The starting design was a 71-residue minibinder modelled against WtpC, the ATP-binding protein of a molybdate/tungstate importer from Methanomicrobia.

Target sequence: MIEAVGVTAMRGGAEILRGVSLRADRGEVLAVIGPTGAGKTTLLRILDLLDPPDGGRVLFDGVDVTEDEGARSAARRRMAMVFQKPTIFNLSVEKNVAYGLSMRGITGAAARDRVRGALRDVGLAGYEDRRPSSLSGGEGQRVALARALVTEPELLLLDEATANLDPRTAEKIEELIEGAVLRKIAVVMATHDLDQARRLADRVAVLMGGSLVALGSPQEIFEAPGSEEVARFVRRRSGW

Starting binder: MEKTFRLTKEQALKFLKDYFLNNQGLELTDKIFEEMQIPDNPDEADDESPIQETDDYKIYKDGDDYILILK

Computed backbone of the complex, before any changes:
């Protein structure tokens, strides 16, 4: 669904990504893990087509969208991203969640029904008339997730999307991610929580110093790491 | 230290469009911008009510102009 081929990225004269190649397929969770400063957010912004890479290519649904702004704009409409600290328009919750539907010409009762379902799915049933000022940080994050999912994206990118949530709420969101995968949505998720990656991922990408140093199943990465570098990272952070 | 700018409507719209696209991957349309300026509660409609506020900035309408405060 989404593929990076030899992607490089420069920031402030420093090479943040050093030729990263990876892909995430429909119905798959790809977790991106690694130490702080490894380039995880930079990579996700490139995969979400917000930032162009400095070198390499990005393919969306098999089409090279690296340098074609029209193709990038069209592809972004088939994907959604949720950031660690999402911003909600200063509008009602209902208008926020319906945002992508109205841009796709879905209005009236059909839009209302989908918004209601999306809010129920994130545990905010009945919040349609609430305003951003009346929401907790965790509630705002769930509104952003409902807004992302209501358009039924083909690709969902999550950048530490549960980091600010209490454990019970994070668990609900993880169940929602699992449901999205069953509906064949491709999911790429950057997380510092190794247990979360172990629970949700079909494949785990380990990013260190801007390079992809390992890619494999959770078992391969966490239980049988193929390099000393990965083994030290996993054992130091997880207590395994 | 906060920085304050007085913007025209066109400048304010451009700022918000750029912010939402670059930071959230969202397209802020002219329609959404106009809706954000309509107070939901007339009792809350004062000159301190922001059109939009985030950890990074606050923007509100002041007459025909817009005040942007960068945090």
């Amino acid at each position: 669904m989404i593929e990076a081929v030899g992607v490089t990225a420069m920031r402030g004269g420093a090479e943040i990504l050093r030729g990263v190649s990876l892909r995430a397929d429909r119905g798959e969770v790809l977790a991106v893990i690694g130490p702080t400063g490894a380039g995880k957010t930079t990579l996700l912004r490139i995969l979400d087509l917000l930032d162009p890479p400095d070198g390499g290519r990005v393919l969306f649904d098999g089409v090279d969208v690296t340098e074609d702004e029209g193709a990038r704009s069209a592809a972004r409409r088939r994907m959604a991203m949720v950031f660690q600290k999402p911003t909600i328009f200063n509008l009602s919750v209902e208008k926020n969640v319906a945002y992508g539907l109205s841009m796709r010409g879905i209005t009236g009762a059909a839009a209302r029904d989908r918004v209601r379902g999306a809010l129920r799915d994130v545990g905010l049933a009945g919040y349609e008339d609430r305003r951003p000022s009346s929401l907790s940080g965790g509630e705002g994050q769930r509104v952003a997730l409902a807004r992302a999912l209501v358009t039924e994206p083909e690709l969902l990118l999550l950048d530490e999307a549960t980091a600010n949530l209490d454990p019970r709420t994070a668990e609900k969101i993880e169940e929602l991610i699992e449901g999205a995968v069953l509906r064949k949505i491709a999911v790429v998720m950057a997380t510092h929580d190794l247990d979360q990656a172990r629970r949700l991922a079909d494949r785990v990408a380990v990013l260190m110093g801007g390079s992809l140093v390992a890619l494999g199943s959770p078992q391969e990465i966490f239980e049988a790491p193929g390099s000393e570098e990965v083994a030290r990272f996993v054992r130091r952070r997880s207590g395994w | 230290m906060e920085k304050t700018f007085r913007l025209t409507k066109e400048q304010a719209l451009k700022f918000l469009k750029d912010y939402f696209l670059n930071n959230q991957g969202l397209e802020l349309t002219d329609k959404i911008f106009e809706e954000m300026q309509i107070p939901d509660n007339p009792d809350e409609a004062d000159d301190e009510s922001p059109i939009q506020e985030t950890d990074d900035y606050k923007i509100y309408k002041d007459g025909d102009d817009y005040i942007l405060i960068l945090k």

The binder sat across the target's loop running from F83 to L91. Its F20, L26, L28, I32 and M36 gathered around target F89, while its Q24 and the stretch from P50 to Q52 hydrogen-bonded to the same loop. All structures and changes in binding described here were computed, with nothing measured in the lab.

## L28S

The L28S mutant was classed as reducing predicted affinity. Leucine, in the loop between the binder's first two helices, had rested against target F89. Serine could not be placed with confidence, but a small polar group would probably cover an aromatic ring poorly.

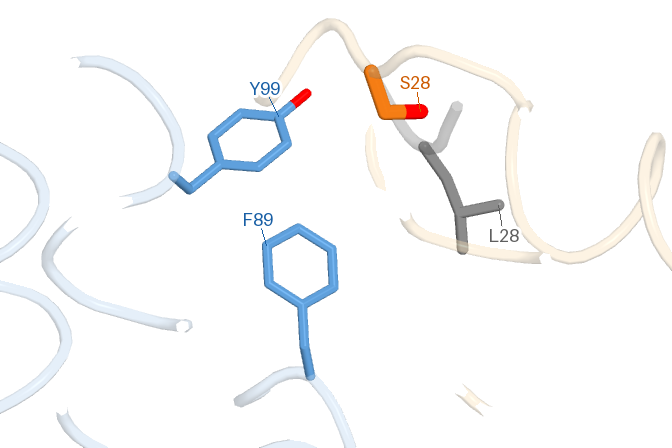
L28S near target F89 and Y99, with the old side chain gray, the new one orange and target residues blue. These views use one predicted model apiece and draw its polar contacts as dashes; the discussion ignores those that don't recur across predictions.

## Q24W

In silico, the Q24W variant's affinity declined relative to the baseline. This helix 1 glutamine had lain against target F83, P86 and T87 and hydrogen-bonded to the T87 backbone. Tryptophan kept the F83 and T87 packing but lost P86 and the bond, and binder Y19 also let go of target T87. Extra bulk apparently could not replace a well-placed amide.

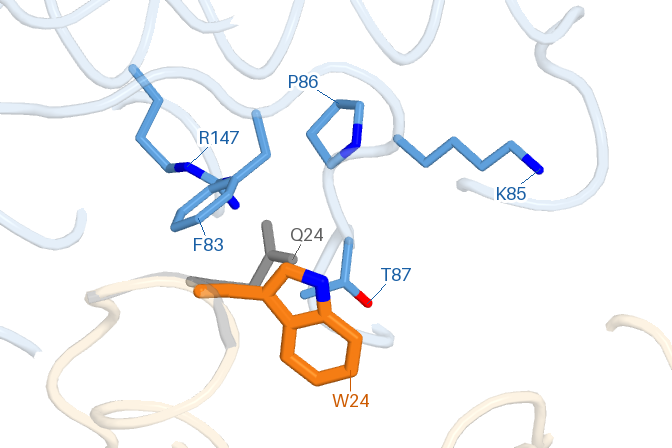
Q24W with target F83, K85, P86, T87 and R147.

## Q52G

Following Q52G, the modelled complex was less stable. From strand 2, glutamine had hydrogen-bonded to the backbone of target I88 and N90 and packed against F89 and N90. Glycine made no lasting contact, which likely explains the drop.

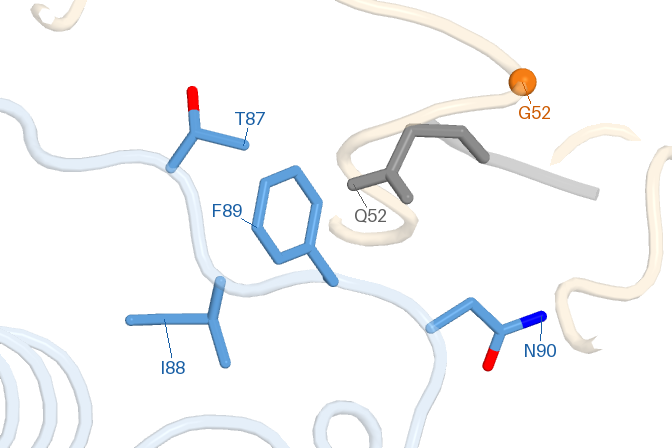
Q52G with target T87, I88, F89 and N90.

## L21I

The L21I mutant came out as affinity-neutral in the prediction. Both isomers only grazed target L50 from helix 1, so moving the branch point changed little. The mutation was not kept.

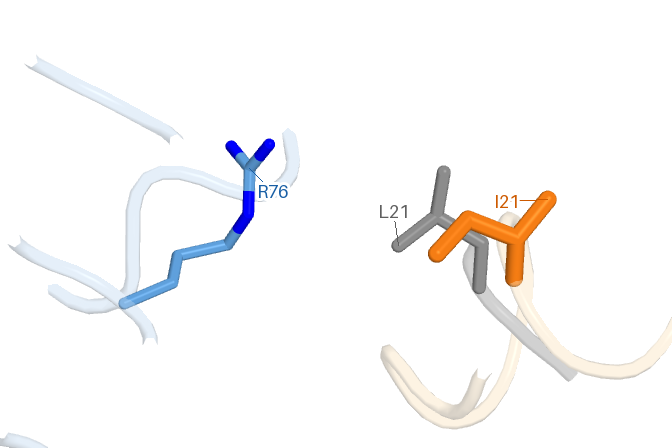
L21I near target R76.

## I32M

With I32M, computed affinity improved, and this became the baseline. Isoleucine in helix 2 had touched target F89 and Y99; the longer, more flexible methionine kept both and reached L91. Binder E35 also gained a salt bridge to target K95, and binder M36 a contact with target N90. Fuller coverage of this hydrophobic patch plausibly helped.

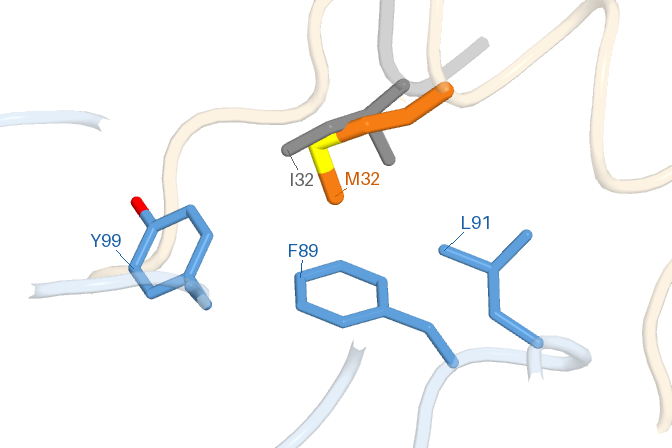
I32M with target F89, L91 and Y99.

## Y57F

After Y57F, the complex was predicted to be more stable, so the mutation joined I32M in the baseline. It removed a hydroxyl from strand 3. Neither ring touched the target consistently, so the contacts do not explain the gain.

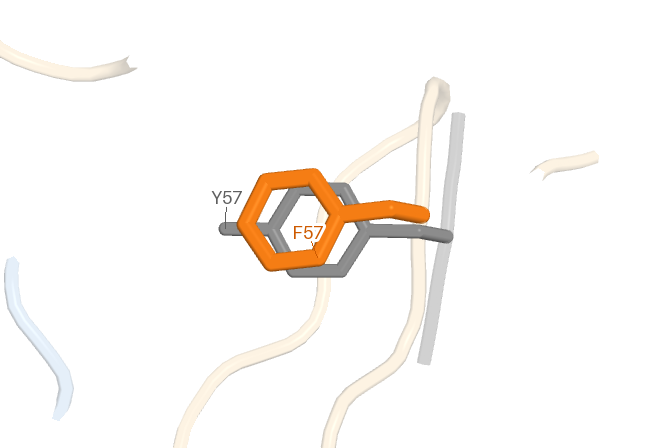
Y57F, with no target residue close enough to draw.

## L28N

The L28N mutant fell into the affinity-reducing class computationally. Asparagine gave up the loop leucine's contact with target F89 and lay against M103 instead. Despite new hydrogen bonds elsewhere, binder Q24 lost target F83, and binder D55 lost its salt bridge to target K85. As with serine, a polar group seemed a poor substitute for leucine.

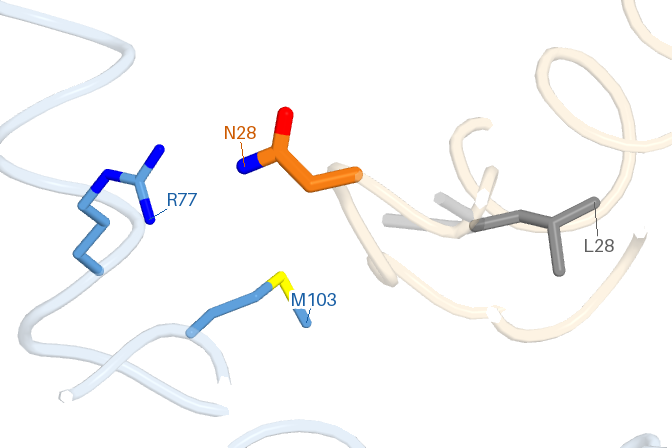
L28N with target R77 and M103, the old binder overlaid on the new pose.

## L21W

In silico, the L21W variant's affinity rose above the baseline's, and the mutation was carried forward. Where leucine had only brushed target L50, tryptophan packed against both L50 and R76. Binder Q24 also added a hydrogen bond to the backbone of target K85. The broad indole probably spanned a gap that neither leucine nor isoleucine could fill.

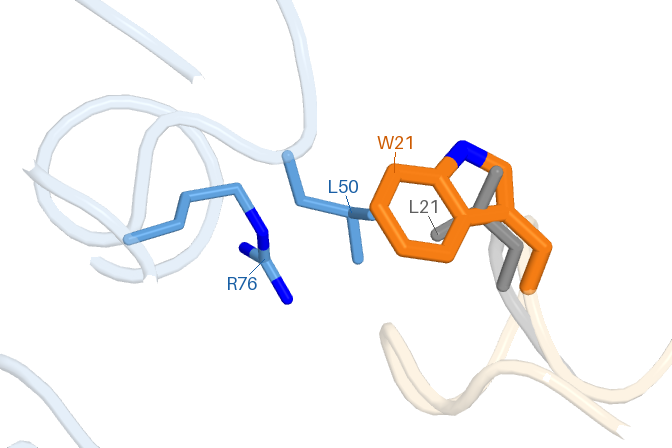
L21W with target L50 and R76.

## L28R

Following L28R, the predicted complex was far less stable. Arginine lost target F89 and merely skimmed Y99. New contacts appeared elsewhere, including a salt bridge from binder E27 to target R76, but did not compensate. Serine, asparagine and arginine together suggested that this position needed a nonpolar side chain.

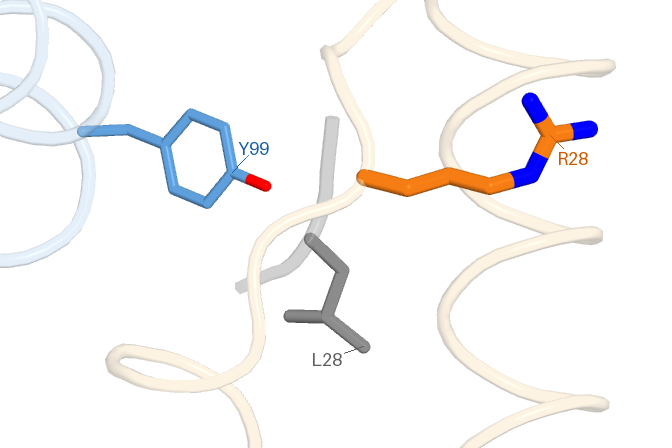
L28R with target Y99, the old binder overlaid on the new pose.

## Q24V

The Q24V mutant was classed as strongly reducing predicted affinity. Valine kept only the packing on target T87, giving up F83, P86 and the hydrogen bonds to the K85 and T87 backbone. Both a larger and a smaller hydrophobic residue had now done worse, pointing to glutamine's combination of reach and hydrogen bonding.

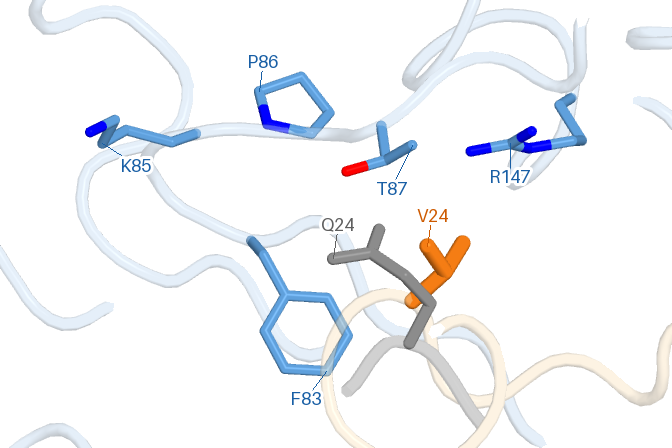
Q24V with target F83, K85, P86, T87 and R147.

## N23R

The N23R variant's computed affinity was on par with the baseline, which stayed unchanged. Asparagine in helix 1 had lightly touched target R45 and F83. Arginine formed a backbone hydrogen bond with R45, while binder W21 lost its packing on target R76. The gains and losses may have cancelled.

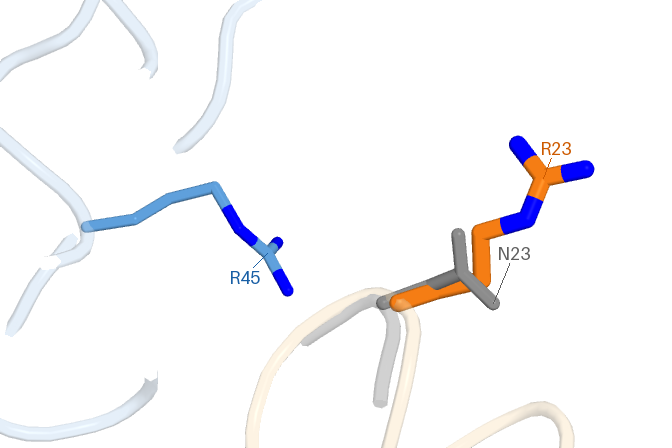
N23R with target R45.

## M36V

After M36V, the modelled complex lost stability. Both side chains packed against target N90 and L91 from helix 2, so the contacts alone do not account for it. Valine is shorter and less suited to helices, and either could have mattered.

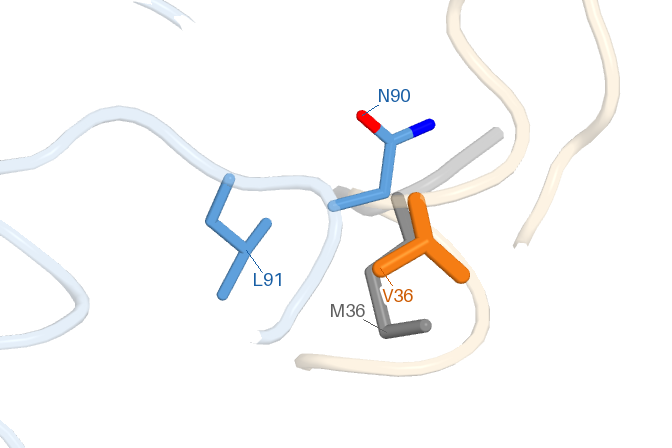
M36V with target N90 and L91.

## I38Q

The I38Q mutant was predicted to be affinity-neutral and was not adopted. This loop isoleucine had only just reached target R131, and glutamine made no persistent contact. There was apparently little to lose at this edge.

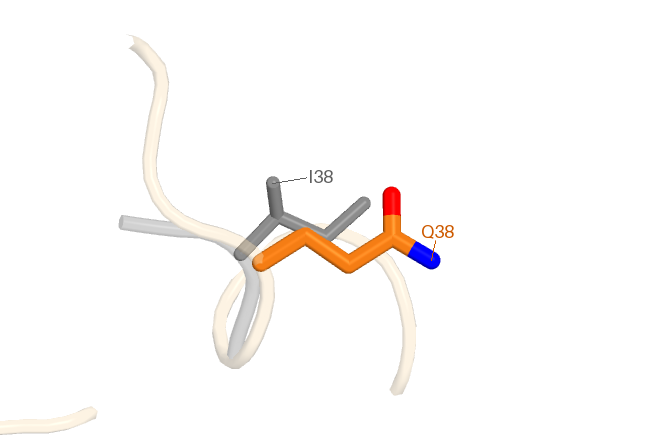
I38Q, with no target residue close enough to draw.

## D40P

In silico, the D40P variant's affinity roughly matched the baseline's, and aspartate stayed. Proline in this loop still packed against target R131 but could not form aspartate's salt bridge. That ion pair seemed to contribute little, as is common when water competes for the charges.

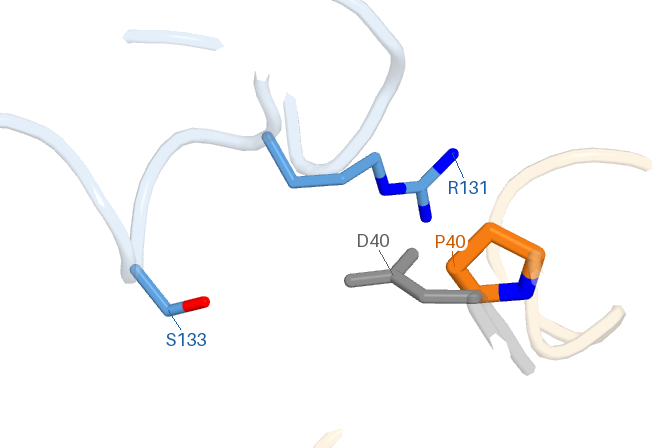
D40P with target R131 and S133.

## Q52E

Following Q52E, the complex was computed to be less stable. Glutamate kept the hydrogen bond to the backbone of target N90 and packed against that residue, but lost the I88 bond and the F89 packing. A carboxylate cannot donate a hydrogen bond as an amide can. Together with the glycine result, this suggested that glutamine's donor group mattered.

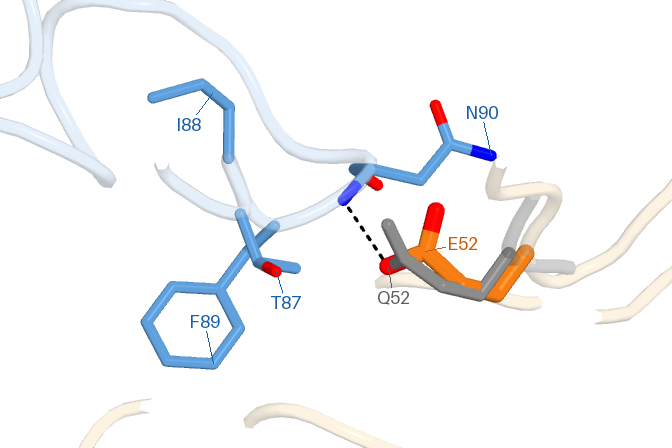
Q52E with target T87, I88, F89 and N90.

## P50D

The P50D mutant was classed as sharply reducing predicted affinity. Proline, in the loop just before strand 2, had made a backbone hydrogen bond with target N90, whereas aspartate hardly touched that residue. Proline's rigidity may have held the backbone in position for the bond.

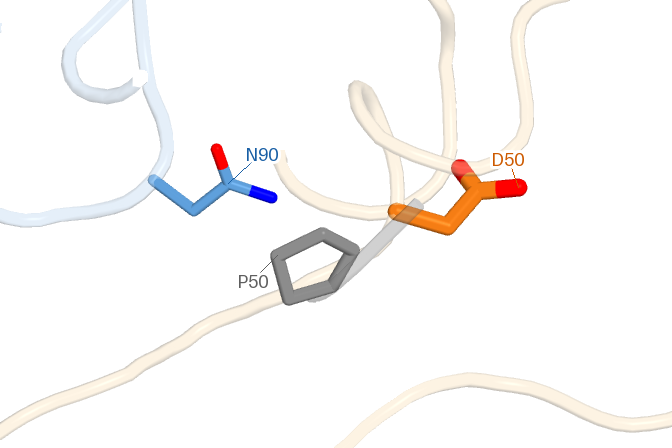
P50D with target N90, the old binder overlaid on the new pose.

## The final design and what the target wants

The best design carried L21W, I32M and Y57F. It was predicted to bind far better than the start, with a confidently modelled interface.

Final binder: MEKTFRLTKEQALKFLKDYFWNNQGLELTDKMFEEMQIPDNPDEADDESPIQETDDFKIYKDGDDYILILK

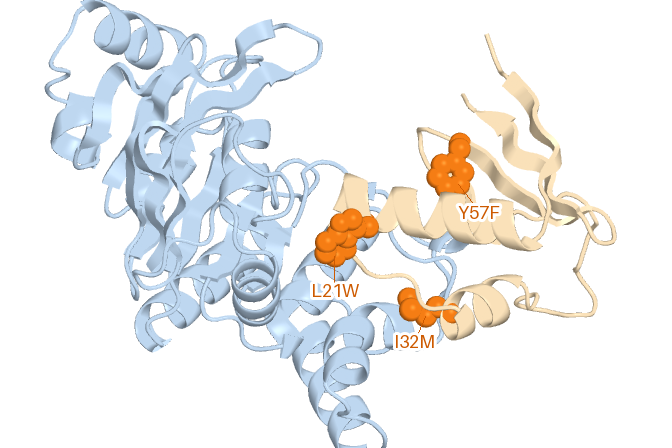
The whole final complex, with the target pale blue, the binder pale orange and the side chains that differ from the start as orange spheres.

The predictions favored nonpolar cover over target F89, L91 and Y99, with leucine at binder position 28 and methionine at 32 and 36, plus a large aromatic at 21 to reach target L50 and R76. Binder F20 and L26 also contacted target F89 but were never varied. Along the target's K85 to N90 backbone, the models preferred glutamine at binder positions 24 and 52, and proline at 50. Phenylalanine was favored at 57 for unclear reasons, while 23, 38 and 40 tolerated the one substitution each received.

The changes to avoid, going by these predictions, were polar or charged residues at binder position 28, hydrophobic replacements at 24, valine at 36, aspartate at 50, and anything that removed the amide at 52.